# Editing a nanobody against the sulfur carrier ThiS

Our target was ThiS, a small protein that carries sulfur for thiamine biosynthesis. The site ran across exposed strands, neighbouring loops and a short helix, and out along the glycine-rich C-terminal tail.

Here is the target: MVKINGEEVQAAGKILIEYLQECNYPLKRIAVECNGLIVPKSQYGIKVLCDGDKIEIVSFVGGG

And here is the starting nanobody: QVQLQESGGGLVQPGGSLRLSCAASGFTLSDYTMNWVRQAPGEGREWVSSISARGGTTYYADSVKGRFTIARDNVKNTLYLLMDSLKSDDTAVYYCAREVEDEDYPGWIIISWGQGTQVTVSS

A model of the two together, with the target as the first chain:
């Protein structure tokens, strides 16, 4: 199980960008942290979600 | 160096009001879109409000619209969140966030975060 935004999710083994797309996150306007560390955009297509990971994803709606 | 320092959080009764402050240093606050984001205990981070660069257009999440006001003071280089009609569901750590376009990924944003200030709404 992976904890994403405080919720346990069956997402272990998925690549981060695949999960983000499945959930329809606005990729250009989000911030992602894994286990307290910022996940840079270059890692979205590489990062594999693992059991025990704590992922925080925030979408930014306004601004720009 | 870019720094964001939140303050003004505290314990307040339902129906009460608070003003949060975010003192910015290392940049001119009005040159950037600024955001408030909150995180309730055991939950993910939730975007709350934004104020655009220069023109100052404001945006609010539906959950706070009509109760919260985002503002900035360019003289003090400080961002504010004025919270009225507070509810227990507003209990969270509130973060100030600066939004910048990523130089390496045009159209994508990079976020600089403050350390957060705790707001607790309890009877």
């Amino acid at each position: 199980m992976v904890k994403i935004n405080g919720e346990e999710v069956q997402a272990a083994g998925k690549i981060l960008i695949e999960y983000l797309q499945e959930c329809n996150y606005p990729l250009k306007r989000i911030a992602v942290e894994c286990n307290g560390l910022i996940v840079p955009k270059s890692q979205y297509g590489i990062k594999v979600l693992c059991d025990g990971d704590k992922i925080e994803i925030v979408s930014f709606v306004g601004g720009g | 160096q870019v720094q964001l320092q939140e303050s003004g959080g505290g314990l307040v009764q339902p129906g009460g009001s608070l003003r949060l402050s975010c003192a910015a240093s290392g940049f001119t606050l009005s040159d950037y879109t600024m955001n408030w984001v909150r995180q309730a205990p055991g939950e993910g981070r939730e975007w709350v409000s934004s104020i655009s660069a220069r023109g100052g257009t404001t945006y609010y999440a539906d959950s706070v619209k009509g109760r919260f006001t985002i503002a900035r003071d360019n003289v003090k280089n400080t961002l504010y969140l004025l919270m009225d009609s507070l509810k227990s569901d507003d209990t969270a750590v509130y973060y100030c966030a600066r939004e910048v376009e990523d130089e390496d990924y045009p159209g994508w944003i990079i976020i600089s975060w403050g350390q957060g200030t705790q707001v607790t709404v309890s009877s």

Numbering is sequential along each chain, without an antibody scheme. Every structure was modelled, and every binding outcome was a prediction from that model rather than a measurement.

At the start, framework and CDR residues of the binder surrounded target Phe60. CDR3 reached across to target Lys28, Arg29 and Lys41, while CDR1 and CDR2 met the tail. A script chose the edits and made each variant from the best design so far, which we'll call the template.

## N35M, Y59R and D102G

We begin with an edit in each CDR. Binder Asn35 in CDR1 lay against target Phe60, Tyr59 in CDR2 against target Gly62 and Gly63, and Asp102 in CDR3 grazed target Lys41.

Together, the edits were predicted to be a large setback. No reliable bound arrangement emerged, so we had no new contacts to inspect and no single edit to blame.

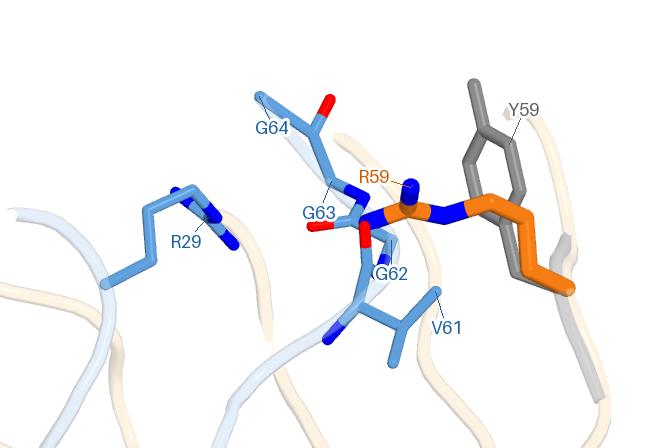
Y59R overlaid on the template's pose, with the old side chain gray, the new one orange, and target Arg29 and Val61 through Gly64 blue. These views use one predicted model apiece and draw its polar contacts as dashes; only those that persist from model to model count as bonds in the text.

## T33S, Y59F and W108L

Binder Thr33 in CDR1 touched target Gly63, and binder Tyr59 lay along the same tail. In CDR3, Trp108 spread across target Leu27, Lys28, Lys41 and Tyr44.

On the matter of these edits, predicted binding suffered badly. The model could not place the binder with confidence. Leucine perhaps covered too little of the surface that the ring had spanned, though the lost methyl and hydroxyl groups may also have mattered.

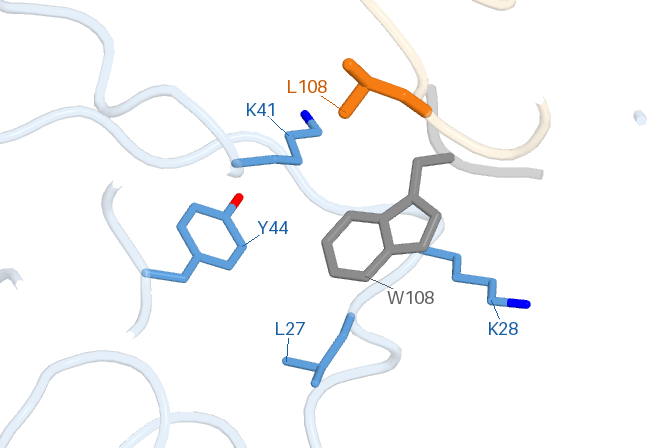
W108L overlaid on the template's pose, beside target Leu27, Lys28, Lys41 and Tyr44.

## I111L

Now consider a single edit in CDR3, where Ile111 nestled against target Ala31 and Phe60.

With I111L in place, the target was predicted to be engaged far worse than by the template, and the binder's position became uncertain. Leucine has the same size and greasy character as isoleucine but branches one carbon farther out, so shape probably mattered here.

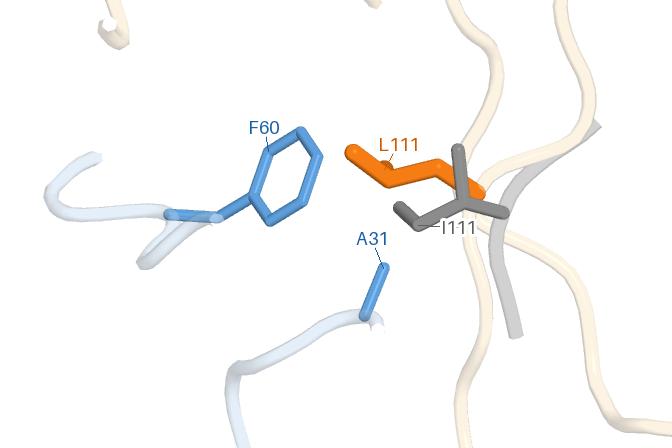
I111L overlaid on the template's pose, beside target Ala31 and Phe60.

## E99D, Y105R, G107A and I111E

All of these fell in CDR3. Glu99 formed a salt bridge with target Arg29, Tyr105 rested on target Lys41 and Ser42, Gly107 brushed target Lys28, and Ile111 met target Ala31 and Phe60.

The computed verdict was sharply reduced binding, with no trustworthy complex. A carboxylate beside target Phe60 would plausibly be costly to bury, and an arginine might repel target Lys41, but neither was tested alone.

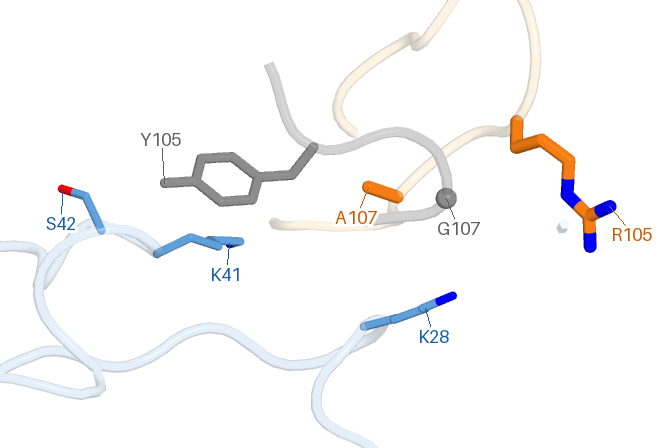
Y105R and G107A overlaid on the template's pose, near target Lys28, Lys41 and Ser42.

## A97Y, Y105S, W108V and I109Q

Still in CDR3, Ala97 just reached target Phe60, while Tyr105 and Trp108 both met target Lys41. Binder Ile109 paired its backbone with target Lys28, hydrogen-bonded through its backbone to target Lys41, and touched target Arg29 and Phe60.

With these installed, the nanobody was expected to prove a much inferior binder. It found no convincing placement. Removing two rings and making a hydrophobic position polar may have undone the loop's packing, and the added tyrosine may have crowded it.

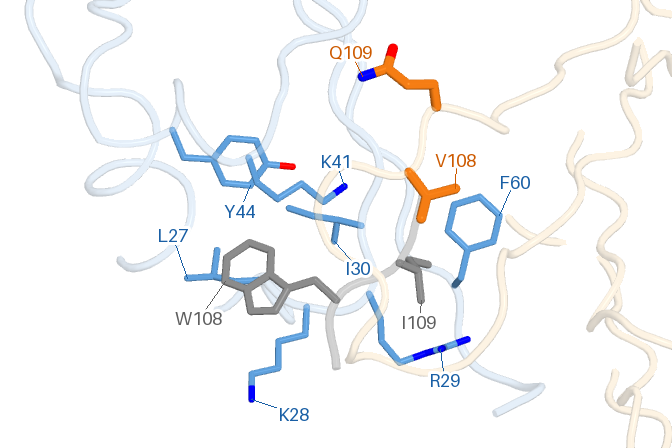
W108V and I109Q overlaid on the template's pose, near target Lys28, Arg29, Lys41 and Phe60.

## T33A, D102S, Y105F and W108A

Binder Thr33 sat against target Gly63. Binder Asp102, Tyr105 and Trp108 gathered around target Lys41, the aspartate only lightly.

This combination was likely a major setback, according to the prediction, and its geometry was unresolved. Every edit trimmed a side chain. The tryptophan lost the most, which made it a suspect without singling it out.

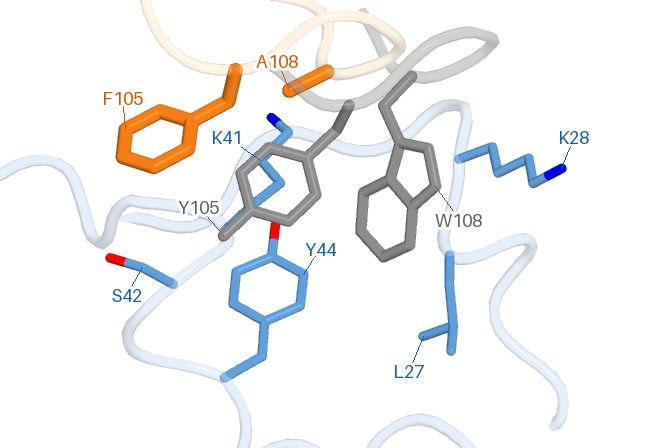
W108A and Y105F overlaid on the template's pose, near target Leu27, Lys28, Lys41, Ser42 and Tyr44.

## D31S, A53S, D102Y and W108Y

Asp31 in CDR1 and Ala53 in CDR2 had no lasting contact with the target. Binder Asp102 skimmed target Lys41, and binder Trp108 covered target Leu27, Lys28, Lys41 and Tyr44.

On the matter of this set, predicted binding improved, and all four edits entered the template. Binder Tyr102 now lay against target Lys41 and hydrogen-bonded to its backbone. Binder Tyr108 kept the tryptophan's partners except Tyr44. Aromatic rings suit the long hydrocarbon stem of lysine, so a fuller wrap around target Lys41 may have helped, though the credit stayed with the group.

Elsewhere, binder Trp113 gained a hydrogen bond to target Glu33, and binder Trp47 reached target Gly62. Binder Val37 left target Val58, and binder Ile109 lost its bond to target Lys41.

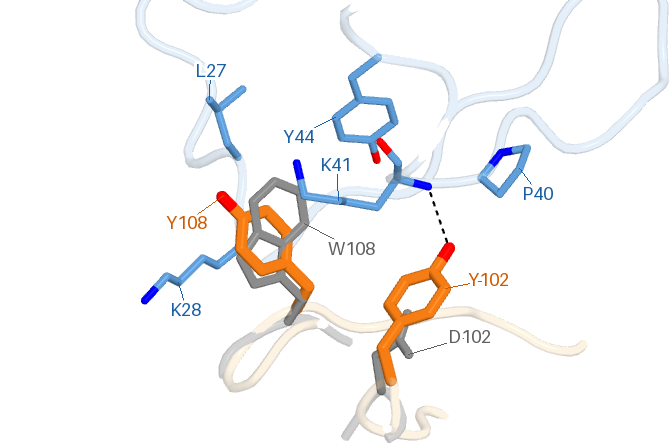
W108Y and D102Y with target Leu27, Lys28, Pro40, Lys41 and Tyr44.

## I110R

Ile110 sat in CDR3 between two interface isoleucines, yet made no consistent target contact itself.

With I110R in place, the target was predicted to be engaged better than by the template, and the edit was carried forward. The arginine did not settle on the target either. Binder Ser50 gained a hydrogen bond to the backbone of target Val61, while binder Trp47 and Tyr59 let go of target Gly62 and Gly63, respectively. These contacts did not clearly explain the gain.

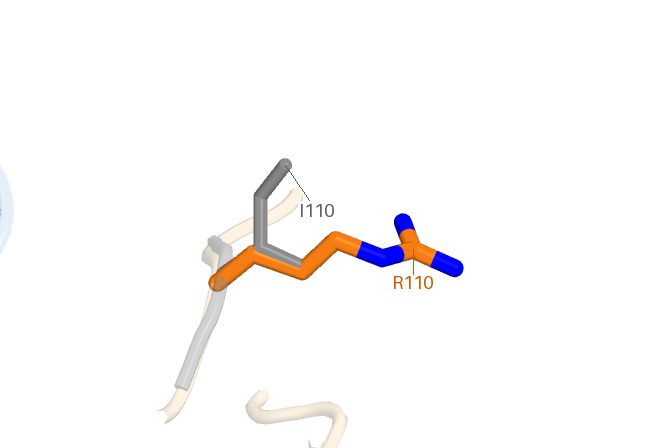
I110R, with no target residue near enough to be drawn.

## T33A, T57K, V100L and Y108A

In this template, Thr33 in CDR1 no longer touched the target steadily, and Thr57 in CDR2 and Val100 in CDR3 also lacked partners. Binder Tyr108 leaned on target Leu27, Lys28 and Lys41.

The modelled verdict was greatly reduced binding, without a dependable complex. Only Y108A removed a side chain in steady contact, making it the likeliest cause, although the others could have altered the loops.

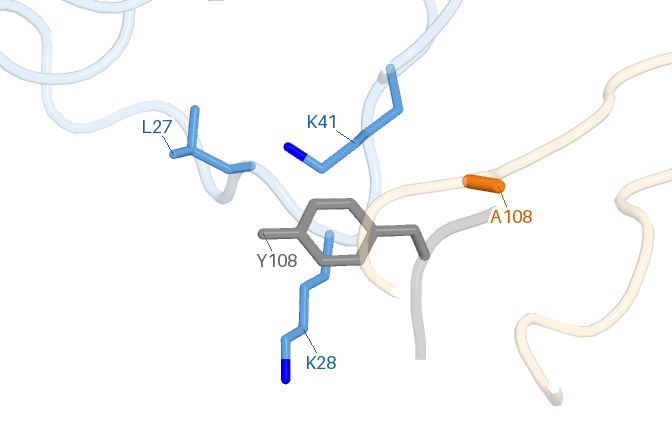
Y108A overlaid on the template's pose, beside target Leu27, Lys28 and Lys41.

## T33P

Here binder Thr33, near the target's tail but without a regular partner, became proline.

With T33P installed, the nanobody was predicted to be a far poorer binder, and no clear binding mode appeared. Proline restricts the backbone and removes its amide hydrogen, which CDR1 may have tolerated badly in this particular sequence.

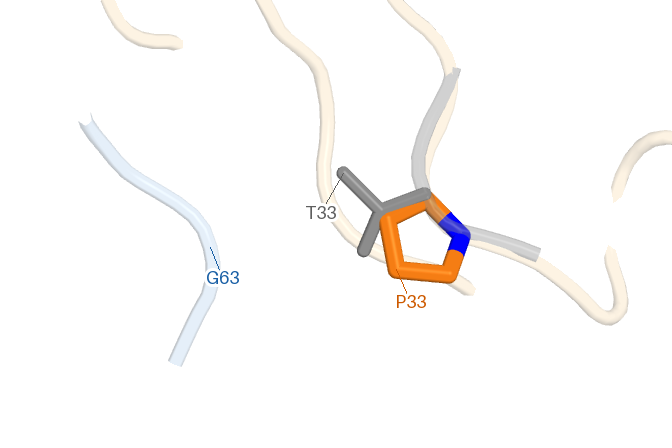
T33P overlaid on the template's pose, near target Gly63.

## Y102Q, Y108L, I109W and I111F

Back in CDR3, Tyr102 held target Lys41, and Tyr108 covered target Leu27, Lys28 and Lys41. Binder Ile109 met target Lys28, Arg29 and Phe60, and binder Ile111 met target Ala31 and Phe60.

The prediction made this a severe setback, with no credible docking. Two rings vanished around target Lys41 and two appeared beside target Phe60, possibly leaving one patch underfilled and the other crowded.

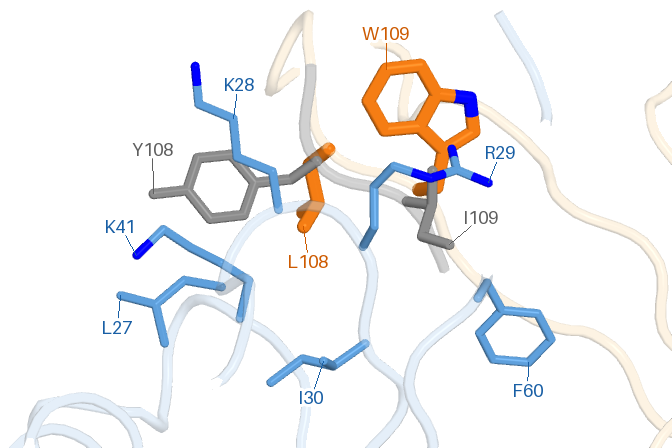
Y108L and I109W overlaid on the template's pose, near target Leu27, Lys28, Arg29, Lys41 and Phe60.

## T33P, G55D and V100E

The proline returned, now with acidic residues replacing Gly55 in CDR2 and Val100 in CDR3. None of the three old residues had a steady partner on the target.

As for this trio, predicted binding improved, and the variant became the template. Binder Pro33 pressed against the target's terminal Gly64. Binder Ser53 now hydrogen-bonded to that glycine's backbone through both its own backbone and its hydroxyl.

Neither acidic residue made a lasting contact. Since proline alone had fared so badly, one or both presumably changed how the loops received the tail, but the contacts did not show how.

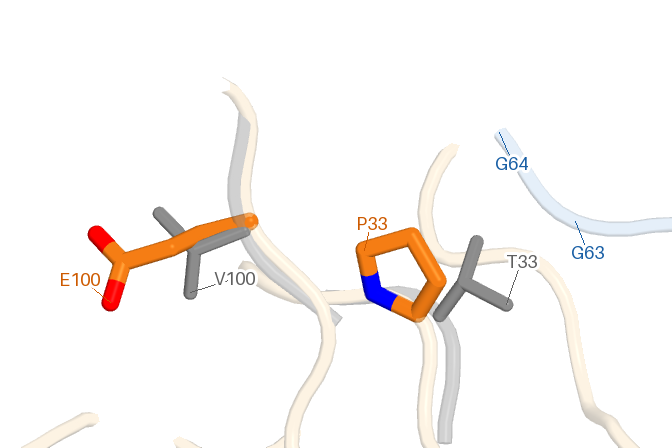
T33P and V100E with target Gly63 and Gly64.

## S53W, Y102S, Y105F and Y108A

Binder Ser53 held the backbone of target Gly64, while binder Tyr102, Tyr105 and Tyr108 surrounded target Lys41 and its neighbours.

With these edits in place, modelled engagement was far worse than the template's. Binder Trp53 touched and hydrogen-bonded to target Gly64 but lost the backbone pairing, and binder Ser102 had no steady contact. Binder Phe105 lost target Ser42, and binder Ala108 lost target Leu27.

New contacts from binder Ser52 to target Gly63 and binder Asp104 to target Ser42 apparently could not compensate. Thinner cover around target Lys41 probably contributed to the loss.

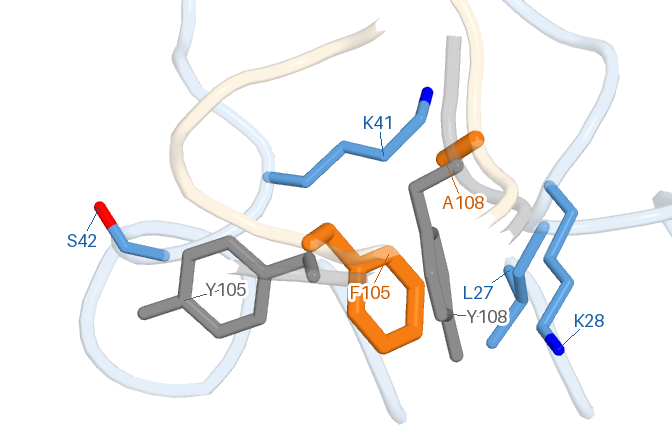
Y108A and Y105F with target Leu27, Lys28, Lys41 and Ser42.

## Y105H

This variant changed only Tyr105 in CDR3, which lay across Lys41 and Ser42 on the target's short helix.

The verdict on Y105H was reduced predicted binding. Binder His105 kept target Lys41 but lost Ser42. The smaller, more polar ring probably could not span both residues as tyrosine had.

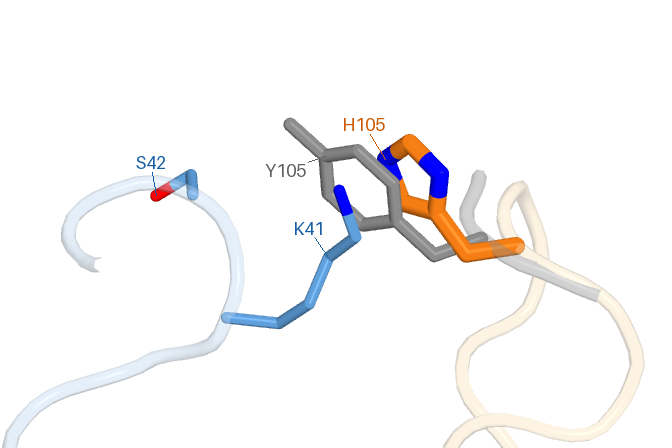
Y105H with target Lys41 and Ser42.

## S53I, R54Y and I109W

In CDR2, Ser53 hydrogen-bonded to target Gly64, which Arg54 only brushed. In CDR3, Ile109 paired with the backbone of target Lys28 and fitted against target Arg29 and Phe60.

With these installed, the binder was expected to prove greatly inferior, and its placement was unreliable. Isoleucine had no hydroxyl to offer the tail, and tryptophan may have been too bulky beside target Phe60. We could not separate those effects.

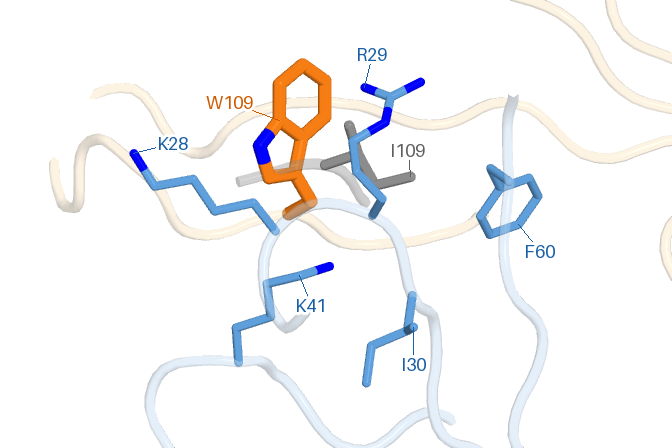
I109W with target Lys28, Arg29, Ile30, Lys41 and Phe60.

## S53T

Now take binder Ser53 alone, with its backbone and hydroxyl both bonded to target Gly64.

S53T was predicted to be a wash, so the template kept serine. Binder Thr53 made the same hydrogen bonds. Threonine preserves the hydroxyl, and its extra methyl group seemed neither to help nor to interfere.

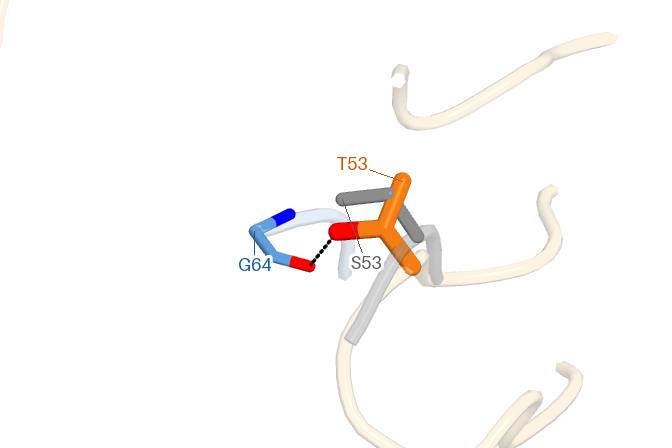
S53T with target Gly64.

## S53T, E99D and Y105L

The same edit beside target Gly64 came with two in CDR3, where Glu99 paired with target Arg29 and Tyr105 covered target Lys41 and Ser42.

On the matter of this combination, computed binding suffered heavily, and no well-defined complex emerged. Because S53T alone had been neutral, suspicion fell on the others. Aspartate may have been too short for the salt bridge, and leucine a poor substitute for a broad ring.

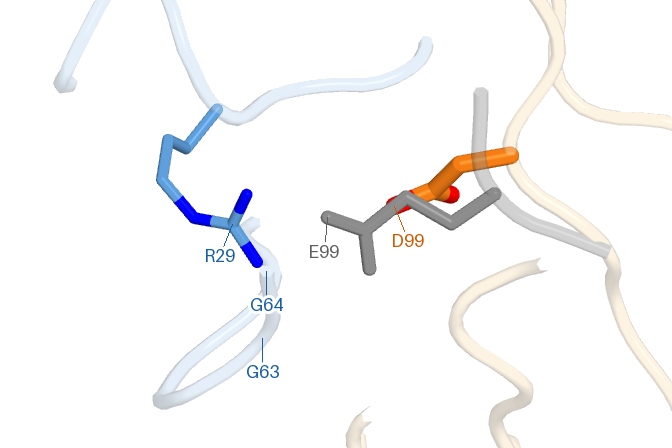
E99D overlaid on the template's pose, near target Arg29, Gly63 and Gly64.

## The edits taken together

The best design overall carried D31S, T33P, A53S, G55D, V100E, D102Y, W108Y and I110R. It was predicted to bind far better than the starting nanobody, with moderate confidence in the modelled interface.

Here is its sequence: QVQLQESGGGLVQPGGSLRLSCAASGFTLSSYPMNWVRQAPGEGREWVSSISSRDGTTYYADSVKGRFTIARDNVKNTLYLLMDSLKSDDTAVYYCAREEEYEDYPGYIRISWGQGTQVTVSS

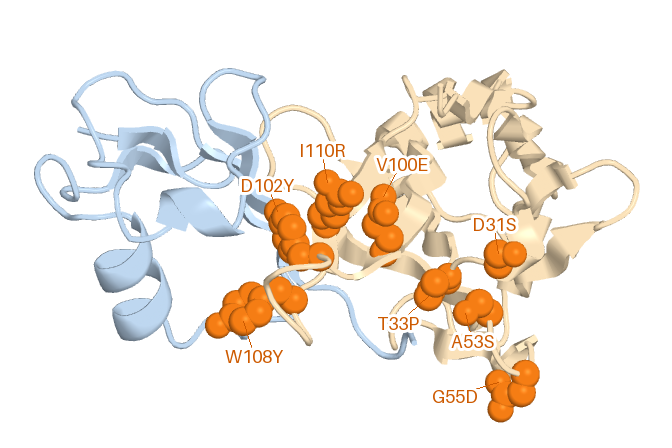
The whole final complex, with the target pale blue, the binder pale orange, and side chains that differ from the start as orange spheres.

So what did ThiS want from a binder? Around target Phe60, the predictions favored closely fitted hydrophobic side chains: binder Ile109 and Ile111, backed by framework Val37, Trp47 and Trp113. Even leucine at binder position 111 was costly, and combinations with bulkier or polar replacements for either isoleucine fared badly.

Around target Lys41, they favored tyrosines at binder positions 102, 105 and 108, with the most direct evidence at 105. Binder Glu99 supplied a negative charge for target Arg29, while the unedited framework made polar contacts with target Asn5, Glu33 and Glu56.

The target's tail offered mostly backbone, and there the predictions favored a small hydroxyl-bearing residue, serine or threonine, at binder position 53. Away from direct contact, they preferred arginine to isoleucine at binder position 110. They argued against using binder Pro33 without its accompanying acidic edits, stripping the rings from around target Lys41, or reshaping the isoleucines beside target Phe60.